Target, a DUF6993 domain-containing protein from Micromonosporaceae: MVADPTGPQAGALPNHAGNNGWKQRHELSAADQRTGQKLAAQIRPRLEALRAAGDFAPASTQRALLDLGIKADAIEVTAMRPPTGQETPPTGAVYAVHFANVGCVIGDVRPERVMVEITGSAAEFGCLEPFSH

Starting nanobody: QVQLVESGGGLVQAGGSLRLSCAASGYTSSFRLMGWFRQAPGKEREGVAAMFTRSGTKLYADSVKGRFTISRDKGKNTVYLQMDSLKPEDTATYYCAAADSLFVSLGERHWGQGTQVTVSS

A model of the two together, with the target as the first chain:
């Protein structure tokens, strides 16, 4: 892997992890994979309830995660970013939950779906954003 | 600008102990996570331990649980890794890292230069 050309960029690259960084993620141990699956199973119903209610505010997603007992400093939720060349962000929220040393539960809450994905953190220390359209 | 400087590496016999330090300088108030990674020759970098900077909650790789302890000095922006019961497989370059955000695409990632730990049998 080329180390990266990725230094942080203002302007929010769609995939800042660099060309190779987005492909490289830490491998989760069997124990961490099981922990991630338990978290994902708890998270999905809460986020589906938000979607069913039409509630796509990032604060609502964050509250749902906090209500599961996930510590605040392990949670980050942000609005979706506008597609390249557009000003209006799509409706929805993108979230990450950091668990274990290198574990991430990531996804989004959008009018058309809820995504919940378990993955290892990126080689650059942190969670990659989920793929979205 | 942020700098992370590791120290405390060296050569130690199996069963021994070392304490690594990571001193952070610059604009450190935005850090969400600090942690330790290691890389042995021919292997990918792996996570060892991490700490959420506000709560102090600590996270460990399974391979080091019970042997390594991450801690923080509240009066200084310094994170430590106490390594006990060292094994030859702990031999690696150890890197300190800090992150401003849980998302790689947001905020900045900072890495130290690394310090060598060699555990002989």
């Amino acid at each position: 892997m080329v180390a990266d050309p990725t230094g942080p960029q203002a302007g929010a690259l769609p995939n800042h992890a660099g060309n190779n960084g987005w492909k490289q993620r830490h491998e989760l141990s069997a124990a961490d994979q099981r922990t991630g699956q338990k978290l994902a199973a708890q998270i999905r119903p809460r986020l589906e309830a938000l979607r069913a209610a039409g509630d796509f505010a990032p604060a609502s997603t964050q509250r749902a995660l906090l209500d599961l007992g996930i510590k605040a400093d392990a949670i980050e939720v942000t609005a979706m970013r506008p597609p390249t060349g557009q000003e209006t962000p799509p409706t929805g929220a993108v979230y990450a939950v950091h668990f274990a040393n290198v574990g991430c539960v990531i996804g989004d809450v959008r009018p058309e779906r809820v995504m919940v994905e378990i993955t290892g953190s990126a080689a650059e220390f942190g969670c990659l954003e989920p793929f979205s359209h | 600008q942020v700098q992370l400087v590791e120290s405390g590496g060296g050569l130690v016999q199996a069963g021994g102990s070392l304490r690594l330090s990571c001193a952070a300088s610059g604009y450190t108030s935005s850090f969400r996570l600090m942690g330790w990674f290691r890389q042995a020759p021919g292997k990918e970098r792996e996570g060892v331990a991490a700490m959420f900077t506000r709560s102090g909650t600590k996270l460990y790789a399974d391979s080091v649980k019970g042997r390594f302890t991450i801690s923080r000095d509240k009066g200084k922006n310094t994170v430590y890794l106490q390594m006990d019961s060292l094994k030859p497989e702990d031999t690696a370059t150890y890197y300190c890292a800090a992150a401003d955000s849980l998302f790689v695409s947001l905020g900045e990632r900072h890495w130290g230069q690394g310090t060598q730990v060699t555990v002989s049998s």

The site spans the target's strands around Glu76 and Val94 to Phe99, the helical residues Asp73 and Ala74, and a loop from Ala122 to Glu129. The nanobody meets it with all three CDRs and part of its framework. Numbering runs sequentially along each chain rather than by an antibody scheme. Every structure and binding effect here is computed, not measured.

## Round 1: V104I

What does one extra carbon do in the binder's CDR3, with V104I?

Prediction: The substitution is expected to be harmful. Val104 rests against target Gly126 and Leu128 and forms a backbone hydrogen bond with Cys127. With isoleucine the binder cannot be placed reliably, which may mean that space beside this loop is tight.

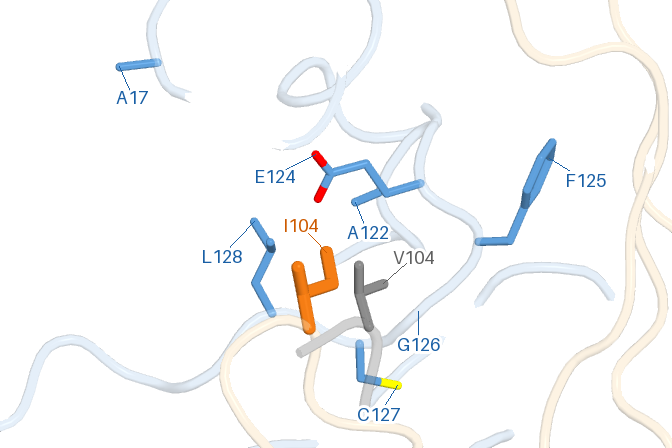
V104I near target Gly126, Cys127 and Leu128, with the old side chain gray, the new one orange and target residues blue. Throughout, dashed lines are the polar contacts of just the one model drawn; the text goes by what most predictions agree on, which may be fewer bonds.

## Round 2: V104Y+R109W

How does CDR3 fare with the aromatic rings of V104Y+R109W?

Prediction: The pair is computed to be very harmful. Binder Arg109 lies against target Phe125 and hydrogen-bonds to its backbone, along the same loop that Val104 touches. The rings may crowd that loop, but the variant's position is uncertain and their effects cannot be separated.

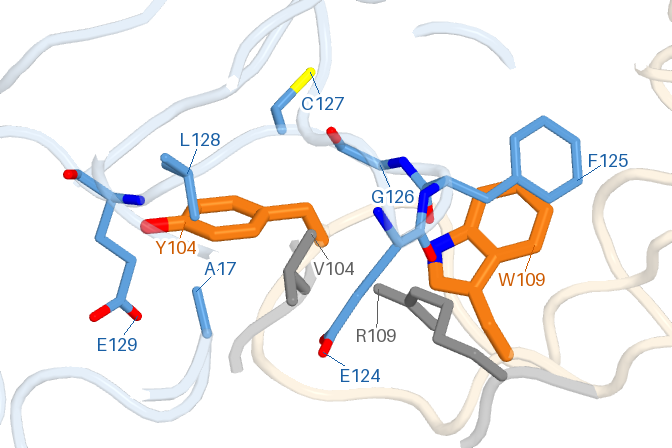
V104Y+R109W laid onto the parent's pose, beside target Glu124 to Glu129.

## Round 3: F52L+K58T

What follows when F52L+K58T puts smaller side chains in CDR2?

Prediction: This is predicted to be helpful, and the variant becomes the parent sequence. Leu52 keeps phenylalanine's contacts with target Asp73 and Ala74 but leaves His98, which binder Leu33 now touches. Binder Ala49 gains a backbone hydrogen bond to target Asn101, and binder Phe103 reaches target Thr78. Position 58 makes no lasting contact before or after. The interface may settle better around leucine, though neither substitution is tested alone.

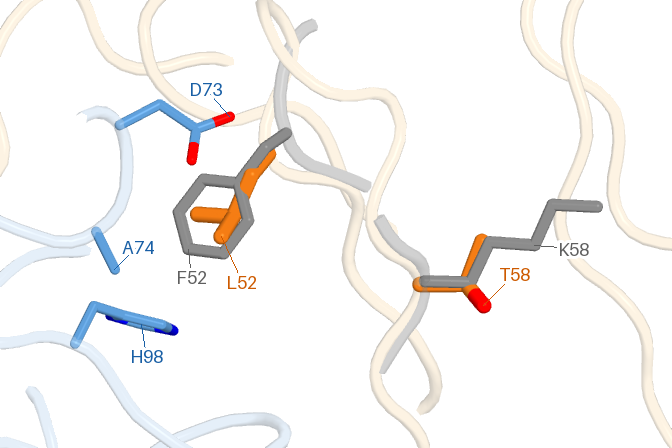
F52L+K58T with target Asp73, Ala74 and His98.

## Round 4: A50V

And if A50V adds a branched side chain to CDR2?

Prediction: The modelled effect is very helpful, so Val50 joins the parent sequence. The backbone hydrogen bonds from binder residues 49 and 50 to target Asn101 disappear, while valine presses against Asn101 and Phe125. Filling space beside an aromatic ring with nonpolar carbon plausibly outweighs the lost bonds.

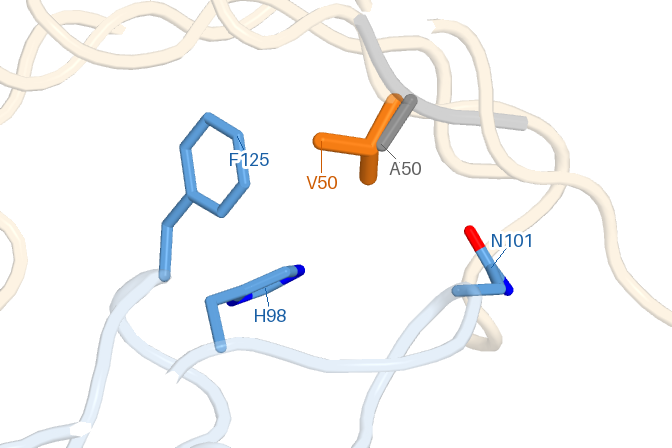
A50V with target His98, Asn101 and Phe125.

## Round 5: R32E

Does reversing a CDR1 charge with R32E matter?

Prediction: It is predicted to be very harmful. Binder Arg32 forms a salt bridge with target Glu76 and hydrogen-bonds to the backbone of Asp73 and Ile75. Glutamate cannot donate those bonds and would face a like charge, a likely reason that no dependable complex emerges.

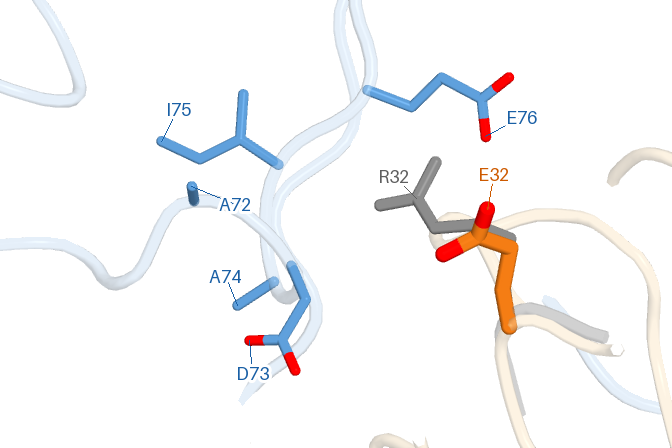
R32E overlaid on the parent's pose, near target Asp73, Ile75 and Glu76.

## Round 6: L33I+F103Y

What about two conservative substitutions, L33I+F103Y?

Prediction: Together they are expected to be very harmful. In CDR1, Leu33 touches target Phe125. In CDR3, Phe103 lies across target Glu76, Thr78, Val94, Tyr95, Ala96 and Glu129. A shifted branch or an added hydroxyl could disturb these fits, but the variant's placement is too uncertain to tell.

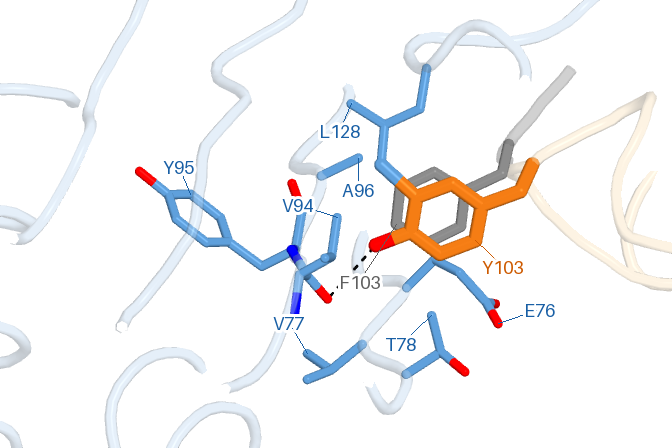
F103Y with target Glu76, Thr78 and Val94 to Ala96.

## Round 7: R54D+F103L

How does R54D+F103L, a charge reversal plus the loss of a ring, turn out?

Prediction: It is computed to be very harmful, leaving no well-defined binding arrangement. Arg54 in CDR2 leans on target Asp73, which could repel an aspartate. Leucine at binder position 103 stays hydrophobic but offers the strands no flat face. Either change could be responsible.

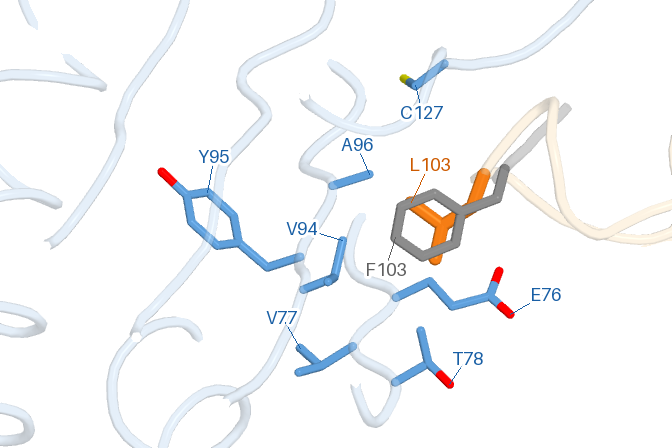
F103L superimposed on the parent's pose, with target Glu76, Thr78 and Val94 to Ala96.

## Round 8: L59K+F103M

What do the flexible side chains of L59K+F103M bring?

Prediction: The combination is predicted to be very harmful. Leu59 in CDR2 contacts target Ala100, a nonpolar neighbour that offers lysine's charge little. Methionine may also cover the strands less well than binder Phe103. Both ideas are inferences, since the new contacts cannot be trusted.

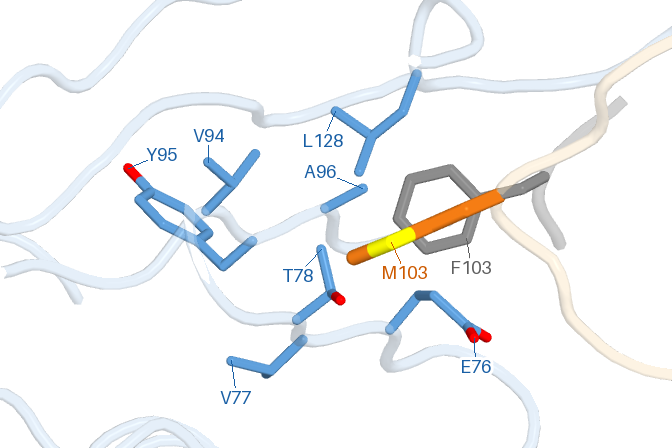
F103M among target Glu76, Thr78, Val94 and Ala96.

## Round 9: S55Y

What happens when S55Y enlarges a hydroxyl-bearing residue in CDR2?

Prediction: The expected effect is harmful. Ser55 hydrogen-bonds to target Asp73 through both backbone and side chain. Tyrosine keeps only the backbone bond and rests on Ala72 and Asp73. Binder Thr57 gains hydrogen bonds to Asp73, and binder Ser105 settles against target Glu129. These additions apparently do not replace serine's short polar link.

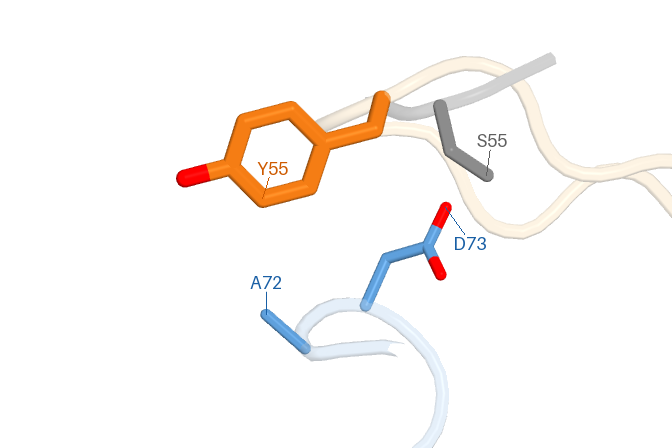
S55Y beside target Ala72 and Asp73.

## Round 10: F103P

How does CDR3 respond to F103P alone?

Prediction: Proline is modelled as very harmful, and the binder's position becomes unclear. It removes the aromatic ring that spans the target's strands and also constrains the backbone, so lost packing and a changed loop shape may both contribute.

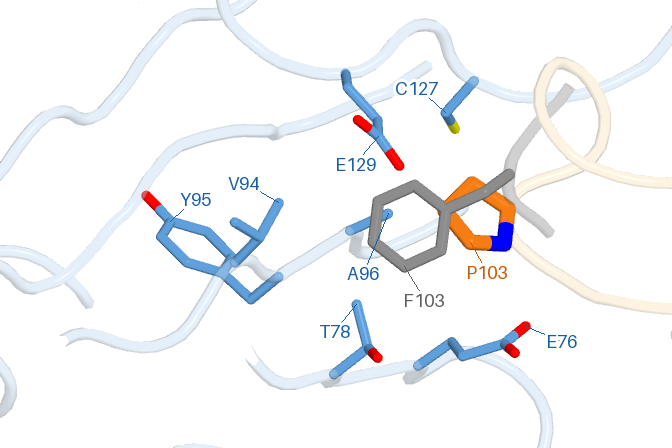
F103P laid onto the parent's pose, near target Glu76, Thr78, Ala96 and Glu129.

## Round 11: R54S+S55N

What of two neutral polar residues in CDR2, R54S+S55N?

Prediction: They are predicted to be very harmful as a pair. Both original residues engage target Asp73. Serine lacks arginine's reach, and asparagine places its hydrogen-bonding groups differently from serine. No reliable complex results, suggesting that geometry matters here as well as polarity.

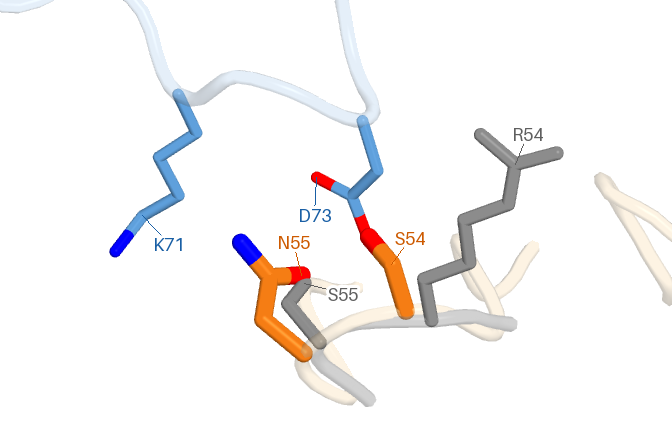
R54S+S55N overlaid on the parent's pose, with target Lys71 and Asp73.

## Round 12: L102Y+F103D

Where does L102Y+F103D leave CDR3?

Prediction: The computed effect is very harmful, with no settled placement on the target. Binder Leu102 nestles among target Ala74, Ile75, Glu76 and His98, while its backbone bonds to Glu76 and Cys127. Tyrosine may overfill that space, and Asp103 would exchange a broad ring for a negative charge near target Glu76 and Glu129.

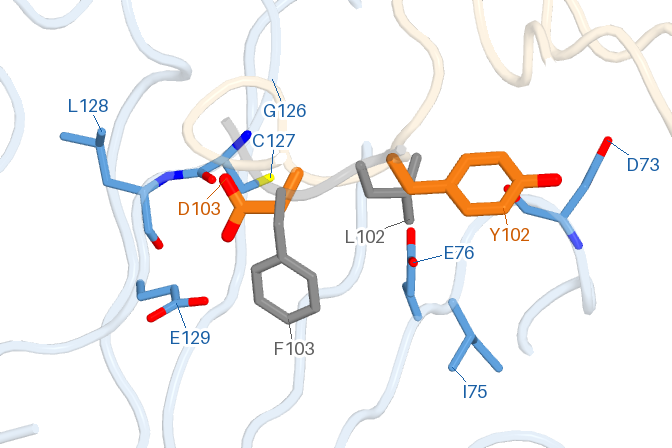
L102Y+F103D superimposed on the parent's pose, near target Ile75, Glu76, Cys127 and Glu129.

## Round 13: L59M+L106K

What comes of replacing two leucines with L59M+L106K?

Prediction: The pair is predicted to be helpful, and both substitutions enter the parent sequence. Where Leu59 touches only target Ala100, Met59 also reaches His98 and Phe99. In CDR3, Leu106 only grazes target Glu76, whereas Lys106 lies against Thr78, albeit near the like charge of Arg81. Longer reach may help at either position.

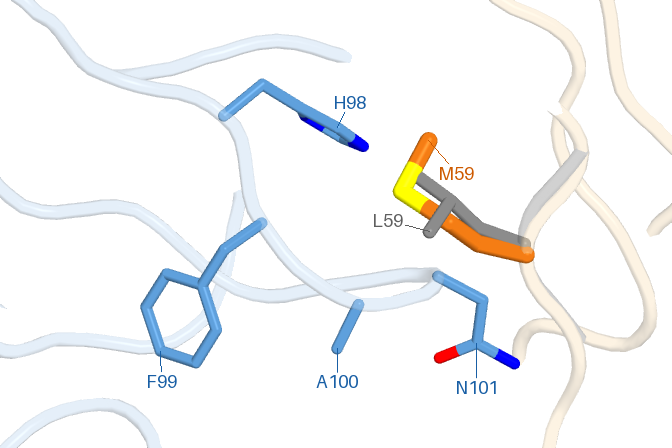
L59M with target His98 to Asn101.

## Round 14: F103T

In this new parent sequence, what does F103T do?

Prediction: Threonine is expected to be very harmful. The modelled complex becomes unreliable, probably because a short polar side chain cannot cover the surface from target Thr78 to Ala96 and Glu129 that the phenyl ring touches.

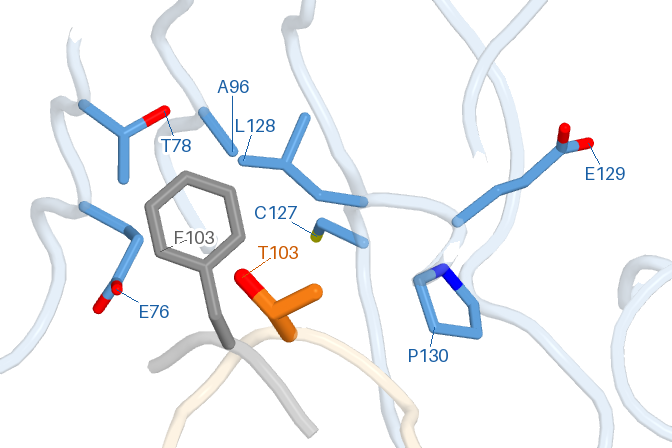
F103T with target Glu76, Thr78, Ala96 and Glu129.

## Round 15: M59V+S105Y

How does M59V+S105Y fare, shrinking a CDR2 residue and enlarging one in CDR3?

Prediction: It is predicted to be very harmful. Val59 touches target Ala100 and Asn101 but gives up His98 and Phe99. Tyr105 lies against target Arg81 and Glu129 without serine's hydrogen bond to Glu129. Binder Lys106 trades its contact with target Thr78 for a salt bridge to Glu76. The losses seem to outweigh the gains, though neither substitution can be singled out.

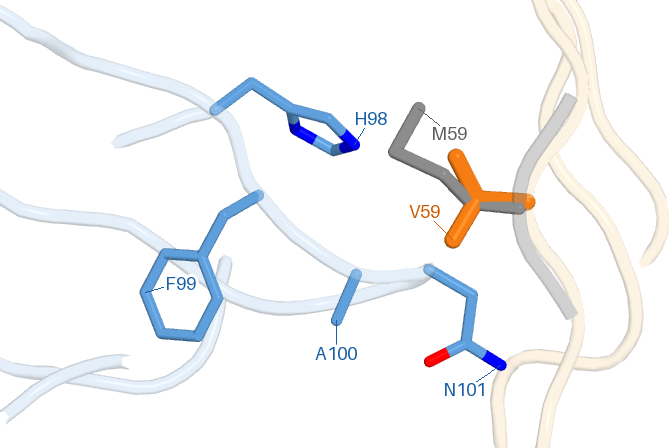
M59V beside target His98 to Asn101.

## What the target wants

The best design carries A50V+F52L+K58T+L59M+L106K and is predicted to bind far better than the start: QVQLVESGGGLVQAGGSLRLSCAASGYTSSFRLMGWFRQAPGKEREGVAVMLTRSGTTMYADSVKGRFTISRDKGKNTVYLQMDSLKPEDTATYYCAAADSLFVSKGERHWGQGTQVTVSS

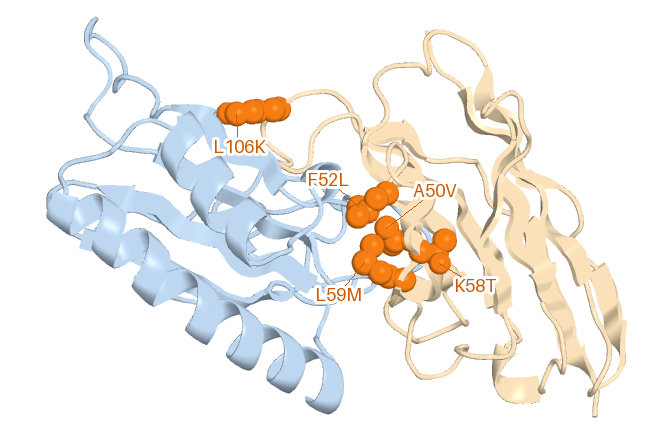
The final complex, with the target pale blue, the binder pale orange and the side chains that differ from the start as orange spheres.

The predictions favor keeping the binder's hydrophobic Leu102, Phe103 and Val104 against the target's strands and its loop at Cys127. Every variant that replaces Phe103 fares far worse, although only proline and threonine are tested alone. Around this core, they favor matched partners for the target's acids: a positive Arg32 for Glu76, Arg54 and a small Ser55 for Asp73, and Ser105 for Glu129.

The clearest predicted gain comes from a modest nonpolar side chain, binder Val50, beside target Phe125. Binder Leu52, Met59 and Lys106 are also favored, each as part of a pair. The changes to avoid are acids facing target Asp73 or Glu76, extra bulk at binder position 104, and large rings in place of hydrogen-bonding serines, even when they add contacts.